The starting design is a 66-residue minibinder set against protocatechuate 3,4-dioxygenase from Myxococcota.

Starting design: MIKINEEKVKAIIAIPSPSGTYYMPEILMEDGTSYNWSDLTDPDEDDYPKTREEALEIARELVKEL

Target, possibly a single domain of the enzyme: MKEPKKLSTRRHALQSVGGLGAVALLGWACSDDGSTGGSGGSDGEGGSGGIDGSGGAGGSPSVGGSGGAGAAGSPGTGGEGGAAQSGDWATGGTQVMDGKDYGNPFEDGVGPTCNVYASSTEGPCHAPSPTRKDVSEGYPGLPMRLELLIVDADCNPVPNAEVEIWHCDTLGVYSGDIDGNNDDFCTGGDEEAAAASWYRGIQTAGSDGRVTFDTNFPGWYGGRATHIHFRVTVGNTQYMVSQLFFDEDLKVEIYNSQPNYEPTSGQGYQPNAGDNVIQESGLEVSEVVCSTAKQSDGAMLAWKAITINA

Modelled complex:
Amino acid sequence: MKEPKKLSTRRHALQSVGGLGAVALLGWACSDDGSTGGSGGSDGEGGSGGIDGSGGAGGSPSVGGSGGAGAAGSPGTGGEGGAAQSGDWATGGTQVMDGKDYGNPFEDGVGPTCNVYASSTEGPCHAPSPTRKDVSEGYPGLPMRLELLIVDADCNPVPNAEVEIWHCDTLGVYSGDIDGNNDDFCTGGDEEAAAASWYRGIQTAGSDGRVTFDTNFPGWYGGRATHIHFRVTVGNTQYMVSQLFFDEDLKVEIYNSQPNYEPTSGQGYQPNAGDNVIQESGLEVSEVVCSTAKQSDGAMLAWKAITINA
Amino acid sequence: MIKINEEKVKAIIAIPSPSGTYYMPEILMEDGTSYNWSDLTDPDEDDYPKTREEALEIARELVKEL
Repeated sequence: MKEPKKLSTRRHALQSVGGLGAVALLGWACSDDGSTGGSGGSDGEGGSGGIDGSGGAGGSPSVGGSGGAGAAGSPGTGGEGGAAQSGDWATGGTQVMDGKDYGNPFEDGVGPTCNVYASSTEGPCHAPSPTRKDVSEGYPGLPMRLELLIVDADCNPVPNAEVEIWHCDTLGVYSGDIDGNNDDFCTGGDEEAAAASWYRGIQTAGSDGRVTFDTNFPGWYGGRATHIHFRVTVGNTQYMVSQLFFDEDLKVEIYNSQPNYEPTSGQGYQPNAGDNVIQESGLEVSEVVCSTAKQSDGAMLAWKAITINA
Repeated sequence: MIKINEEKVKAIIAIPSPSGTYYMPEILMEDGTSYNWSDLTDPDEDDYPKTREEALEIARELVKEL
């Protein structure tokens, strides 16, 4: 006799129902084709291709202004800025980013000065990561394309740098077969999370030193500021283990507006300034925060140059 | 196998659990390597410290003993 695994033990229920309107309803009630309009790359939110062209030549008519003469605001401005339309972060996970090109945020270079990124703790929640670009496994969240550039202290790209990332899900839980006594610590004893690998991945930089991941913006858990762990290895040498952080006002905006971000513990949100791991590791917050930009489809482009002593 | 060169310790750190109920003592080395208490000592689940201060004391004692 086999007890049905409560298809959602408490944790699964929390994930899918935890504040959930999300599950039963929002997942699909809302969208028939909405999500199917599906080829998110289509015209969906990117706005109307119409007049707009590509960013429109500046807003097609490079204009910004008047409806007239491509000049004015017609094209590039009000409508397409579709501020109303494109002002909200996306909520449905990484699929909206499929096939999108958000550009190279490092195209203007990283300056003449490249200071080695400060190391911080690996933490107890590392586990083996698959090689892949998209680490979300289709779970919902705020879609984020994470662009990392690995450079040496002379600001030259470091080719073939292997970059591993790992972070908690939108509820503050880690996945993974975590060695030793750490698995209850990191997964909360959730057997489904322990058997999974979501939000873990490895990419290898090409000749330009860049790696790209598609993921969801991380959740948070009590006592830590929102962060992404990373490791950089070149050849058989580990050059850097540290963490990426996010702007405080950005996090507050996201966590007050996104439907999928509910903590699994009651310890309360921790801002960057209150994170003892940041302080004790000697990190300078301004040097470890990613740059970000909201894309017209509601995805986040996040980027950071990471200088290693290679 | 694991040997801590205490001259190279950068920091001792208390990592809160994602569950929020206890802490992992951790030693961060100057070269960026870190060691957590559970890997060094293989404790029982009931032995995890419940406060940051206890976790830091455990890490401090590990540095002295290794």

The binder's strands lie along the target's S119–P124 loop, where binder K10, E26 and S34 make hydrogen bonds. Binder S17, P18, Y22, M24 and Y48 gather around target F185, and binder R52 forms a salt bridge with target E280. All structures and binding changes here are computed predictions, not observations.

## Position 26

Is E26P worth making? Probably not; binding is predicted to fall. On the binder's second strand, E26 hydrogen-bonds to target T121 and the backbone of G123. With proline, no reliable pose emerges. Proline cannot make those side-chain bonds and tends to distort strands, either of which could explain the loss. The starting design remains the current lead.

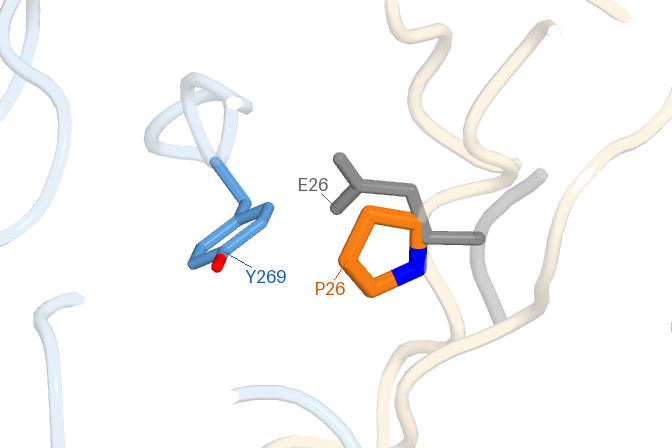
E26P near target Y269, with the old binder overlaid on the new pose, the old side chain gray, the new one orange and target residues blue. In every panel, a dashed line is a polar contact in that particular model; the text follows the consensus of the predictions, so the two can differ.

## Position 45

Does E45Y make a better or a worse binder? A better one, by prediction. In a binder loop, E45 sits near the like-charged target D184, whereas Y45 is neutral and hydrogen-bonds through its backbone to target N181. Relief of repulsion may be part of the gain. The pose also shifts, bringing binder I13 against target E280 and S281. This design becomes the current lead.

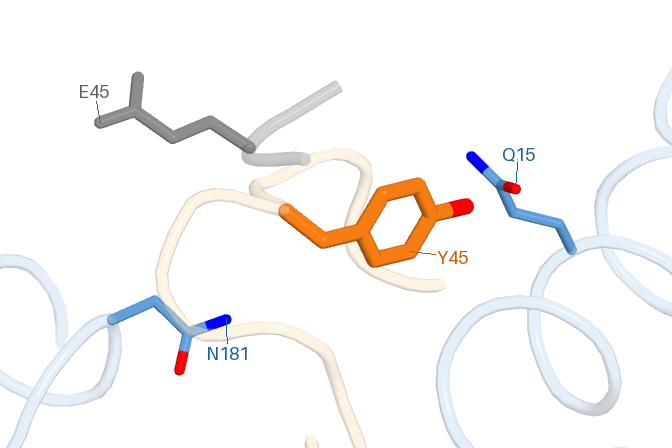
E45Y, with target Q15 and N181.

## Positions 26 and 38

What's the likely effect of E26Q+S38T? A predicted loss in binding. The binder sits differently: Q26 contacts target Y269 instead of T121–G123, and loop residue 38 loses its backbone hydrogen bond to target N182. Glutamate's charge may help hold the original pose, though either substitution could be responsible. Neither is kept.

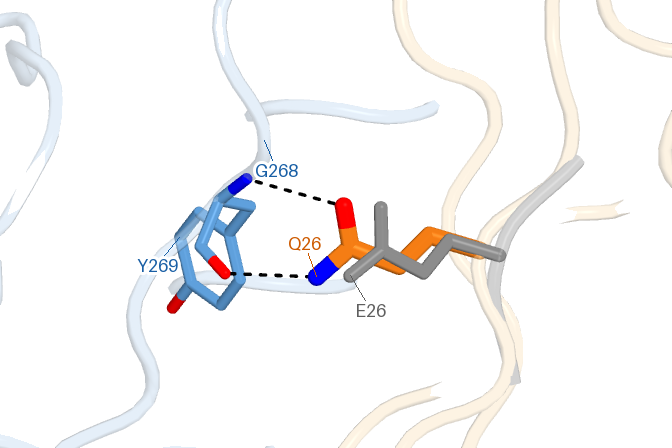
E26Q, with target G268 and Y269.

## Positions 26 and 39

Is binding lost with E26R+D39Q? Yes, it is predicted to decline sharply, and the pair is dropped. The binder can no longer be placed with confidence. Its loop residue D39 has no consistent contact to lose, so suspicion falls on arginine, which is long, positive and poorly suited to the target backbone groups that E26 engages.

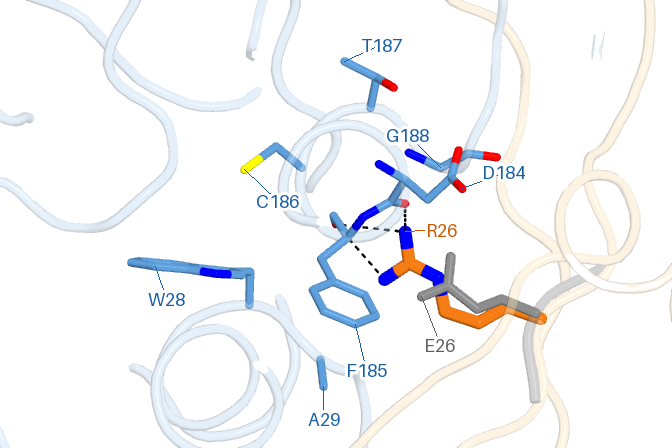
E26R, with target W28, A29 and D184–G188.

## Positions 38 and 52

Would S38M+R52L be worthwhile? Not for binding; little change is expected. Binder M38 only grazes target N181, and the hydrogen bond to N182 is gone. On the binder's helix, L52 trades the salt bridge with target E280 for packing against N276. A shifted pose lets the backbone of binder A14 bond to E280, so gains and losses may cancel. The current lead stands.

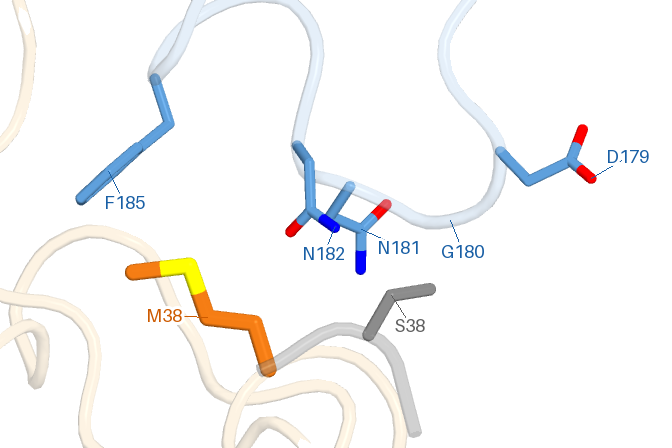
S38M, with target D179–N182 and F185.

## Positions 26 and 52

Is the binder better or worse with E26L+R52K? Far worse, by prediction, and without a dependable pose. Lysine keeps the positive charge that binder R52 offers target E280, but leucine cannot reproduce binder E26's hydrogen bonds to the backbone of target E122 and G123. E26L is therefore the likelier cause, although it is not isolated. Both are discarded.

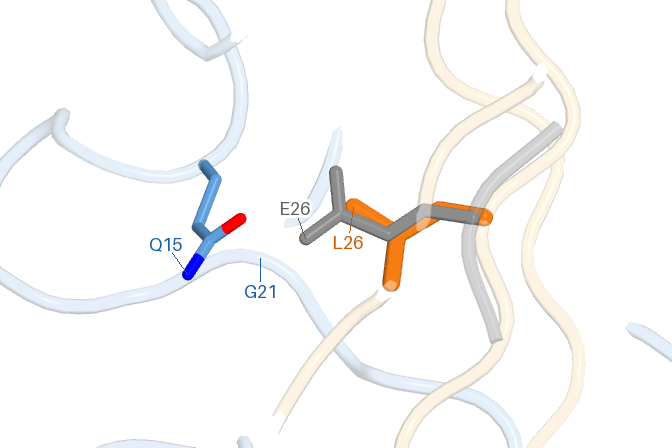
E26L, with target Q15 and G21.

## Position 51

What is T51M likely to do? It is predicted to weaken binding and is not kept. Neither side chain at this binder loop position touches the target consistently. The pose shifts, with binder T41 losing a hydrogen bond to target N181 and binder Y48 gaining one to N182. These contacts do not clearly explain the loss.

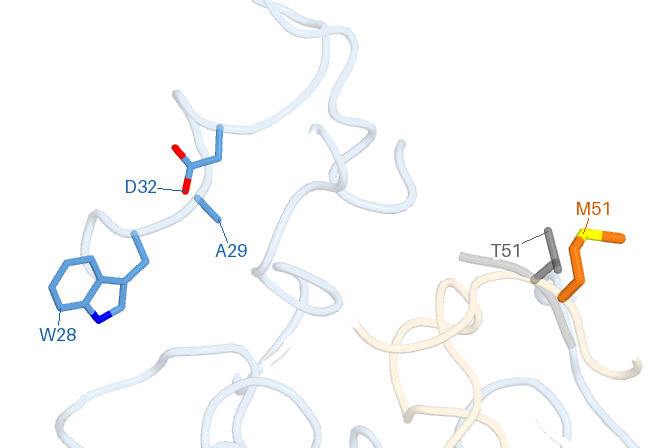
T51M, with target W28, A29 and D32.

## Position 45 again

Does Y45L cost any binding? Yes, modelled binding declines, so tyrosine stays. Both residues make the same backbone hydrogen bond to target N181, which leaves the difference unexplained, though the pose shifts. Since leucine is also neutral, tyrosine seems to offer something beyond removing a charge.

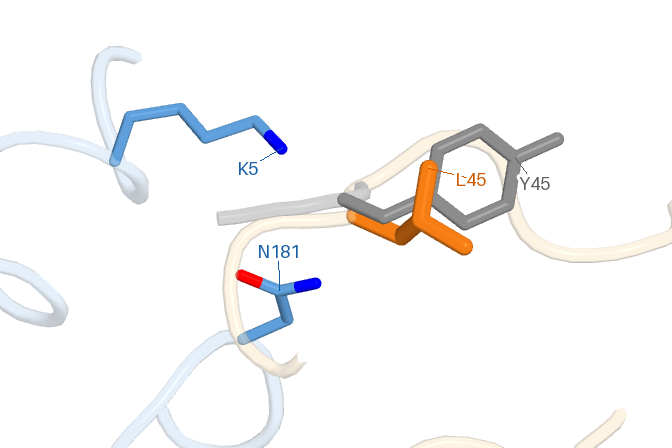
Y45L, with target K5 and N181.

## Positions 18 and 52

Is P18I+R52T worth a try? Probably, yes; a gain in binding is predicted. In a binder loop, P18 rests against target F185 and Y221. In a different pose, I18 keeps these neighbours and adds V173, Y174 and C186–G188. It also forms a backbone-to-backbone hydrogen bond with F185, plausibly through the amide hydrogen that proline lacks. Binder T52 gives up the salt bridge with target E280 and finds no lasting partner. The contacts point to I18, but the gain belongs to the pair, and both join the current lead.

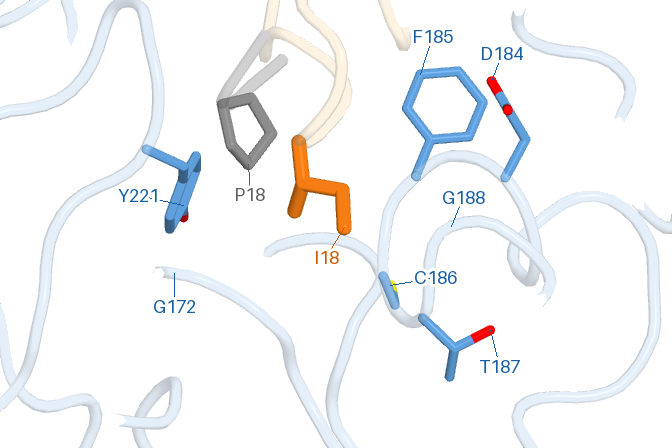
P18I, with target G172, D184–G188 and Y221.

## Positions 14 and 19

Would A14T+S19I improve the binder or worsen it? A much worse binder is predicted. On the first strand, T14 turns a glancing contact with target N276 into a backbone hydrogen bond. Binder loop residue 19 moves from brushing target D184 to lying against L14. As the pose shifts, binder K10 loses its hydrogen bonds to target S119, which may outweigh the additions. The current lead is unchanged.

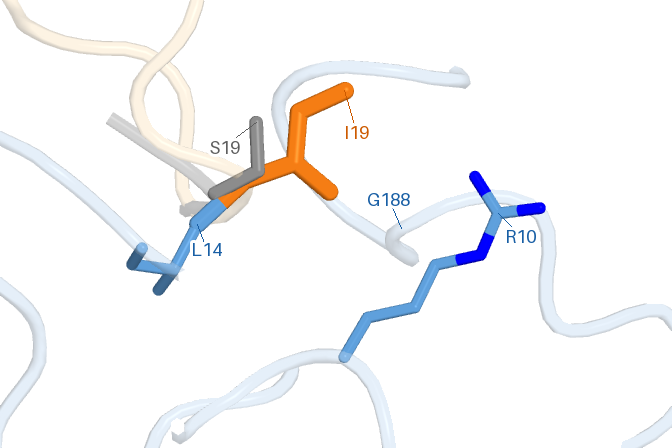
S19I, with target R10, L14 and G188.

## Positions 11 and 48

What should we expect from A11I+Y48G? A large predicted loss, with no trustworthy pose. In the current lead, loop residue Y48 hydrogen-bonds to target N181 and packs against N181 and F185. Glycine removes that side chain entirely, a plausible cause. Extra bulk at binder strand position 11, where alanine just reaches target E280, may also contribute. Neither is carried forward.

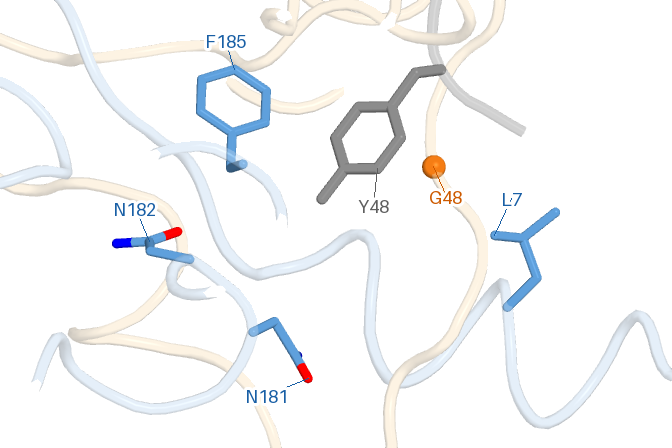
Y48G, with target N181, N182 and F185.

## Positions 20 and 46

Does binding suffer with G20Y+D46T? Yes, a steep decline is predicted, and both are set aside. These binder loop positions have no stable target contacts in the current lead. Y20 now lies against target G222 and G223, and T46 skims N181. Meanwhile binder I18 loses its packing against target F185 and T187, suggesting that the new contacts displace more useful ones.

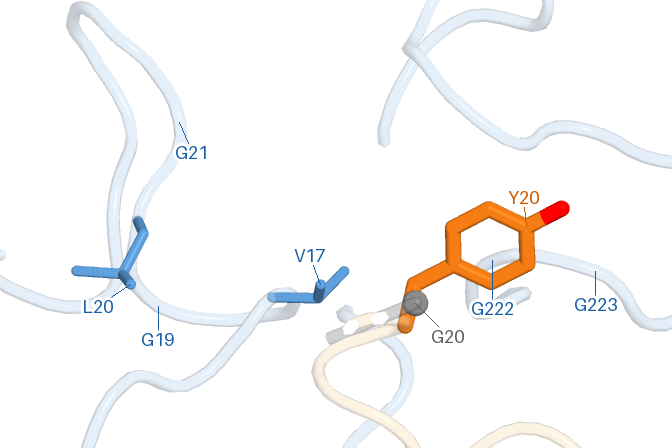
G20Y, with target V17, L20, G222 and G223.

## Position 15

Is there a case for I15D? Probably, yes; binding is predicted to strengthen. On the binder's first strand, I15 packs against target T121, while D15 forms a salt bridge with target R224. Pairing with that positive charge appears more useful than the hydrophobic side chain's packing. The pose also shifts, and binder E26 gains a hydrogen bond to target T121 while losing that to G123. This design becomes the current lead.

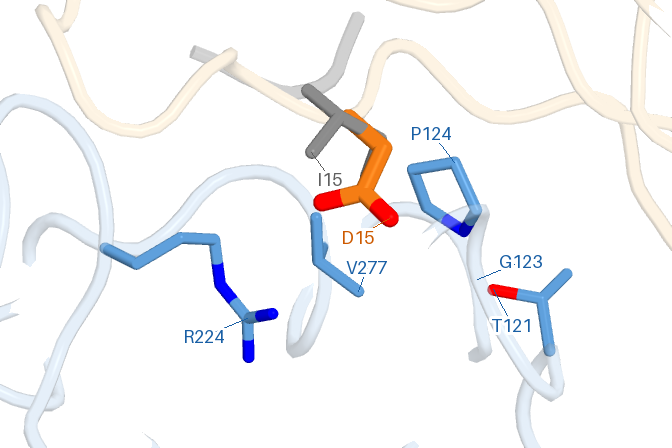
I15D, with target T121, P124, R224 and V277.

## Position 43

Does P43M give a better or a worse binder? Neither; predicted binding stays comparable. Despite a shift in pose, this binder loop residue still hydrogen-bonds to target N181 through its backbone, which may be why the side-chain swap matters little. Proline stays.

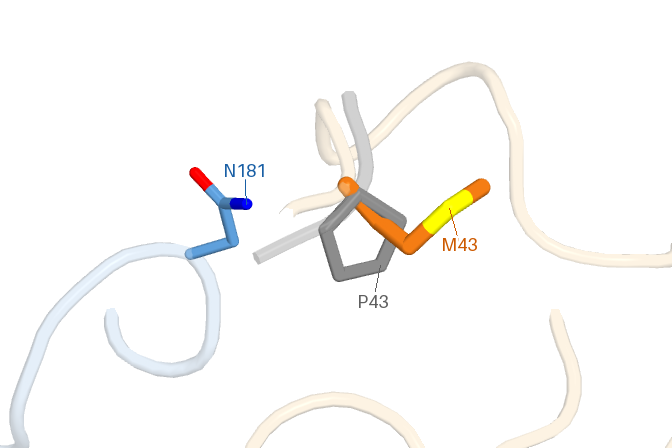
P43M, with target N181.

## Positions 32 and 38

What's the likely result of G32S+S38L? A predicted gain in binding. On the binder's third strand, G32 hardly reaches target S119. In the shifted pose, S32 hydrogen-bonds to target Q238 and the backbone of V241, and nestles against M240 and V241. Binder L38 exchanges a hydrogen bond to target N182 for packing against G180 and N182. Serine's hydroxyl and leucine's larger surface could each help, and both are kept.

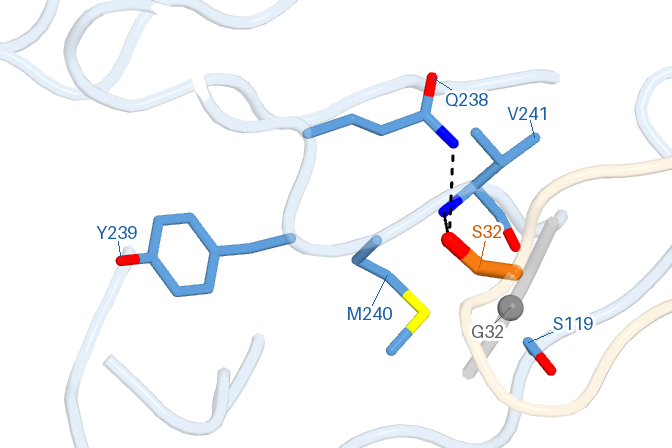
G32S, with target S119 and Q238–V241.

## What does this target want?

The best design carries I15D+P18I+G32S+S38L+E45Y+R52T. It is predicted to bind far better than the starting design, with a confidently modelled interface.

Its sequence: MIKINEEKVKAIIADPSISGTYYMPEILMEDSTSYNWLDLTDPDYDDYPKTTEEALEIARELVKEL

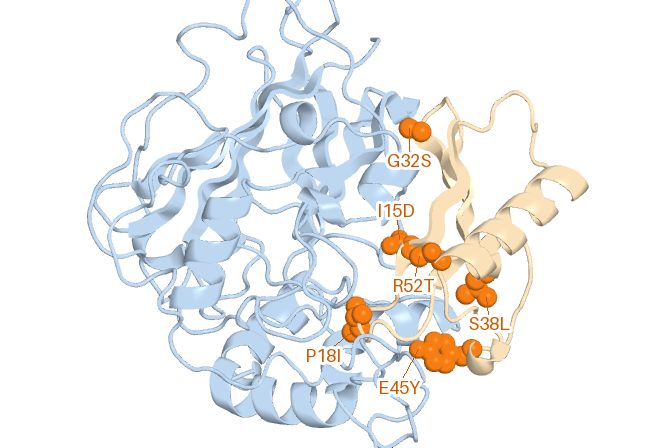
The whole final complex, with the target pale blue, the binder pale orange and side chains that differ from the start as orange spheres.

The predictions favor polar side chains along the target's S119–G123 stretch: binder K10, S34 and especially E26. Around target F185, they favor hydrophobic and aromatic side chains, with binder I18, Y22, M24, Y45 and Y48 all packing there in the best design. At binder position 45, tyrosine outperforms both glutamate and leucine, and at 15 an aspartate suits target R224. A small polar S32 and a hydrophobic L38 add contacts, though these, like I18 and T52, are supported only in pairs. A salt bridge from binder position 52 appears dispensable.

The predictions disfavor every design that replaces binder E26, as well as the one that strips Y48 to glycine. They also argue against an acidic residue beside target D184, methionine at binder position 51, and substitution pairs that add bulk at 19 or 20, where new contacts come at the expense of established ones.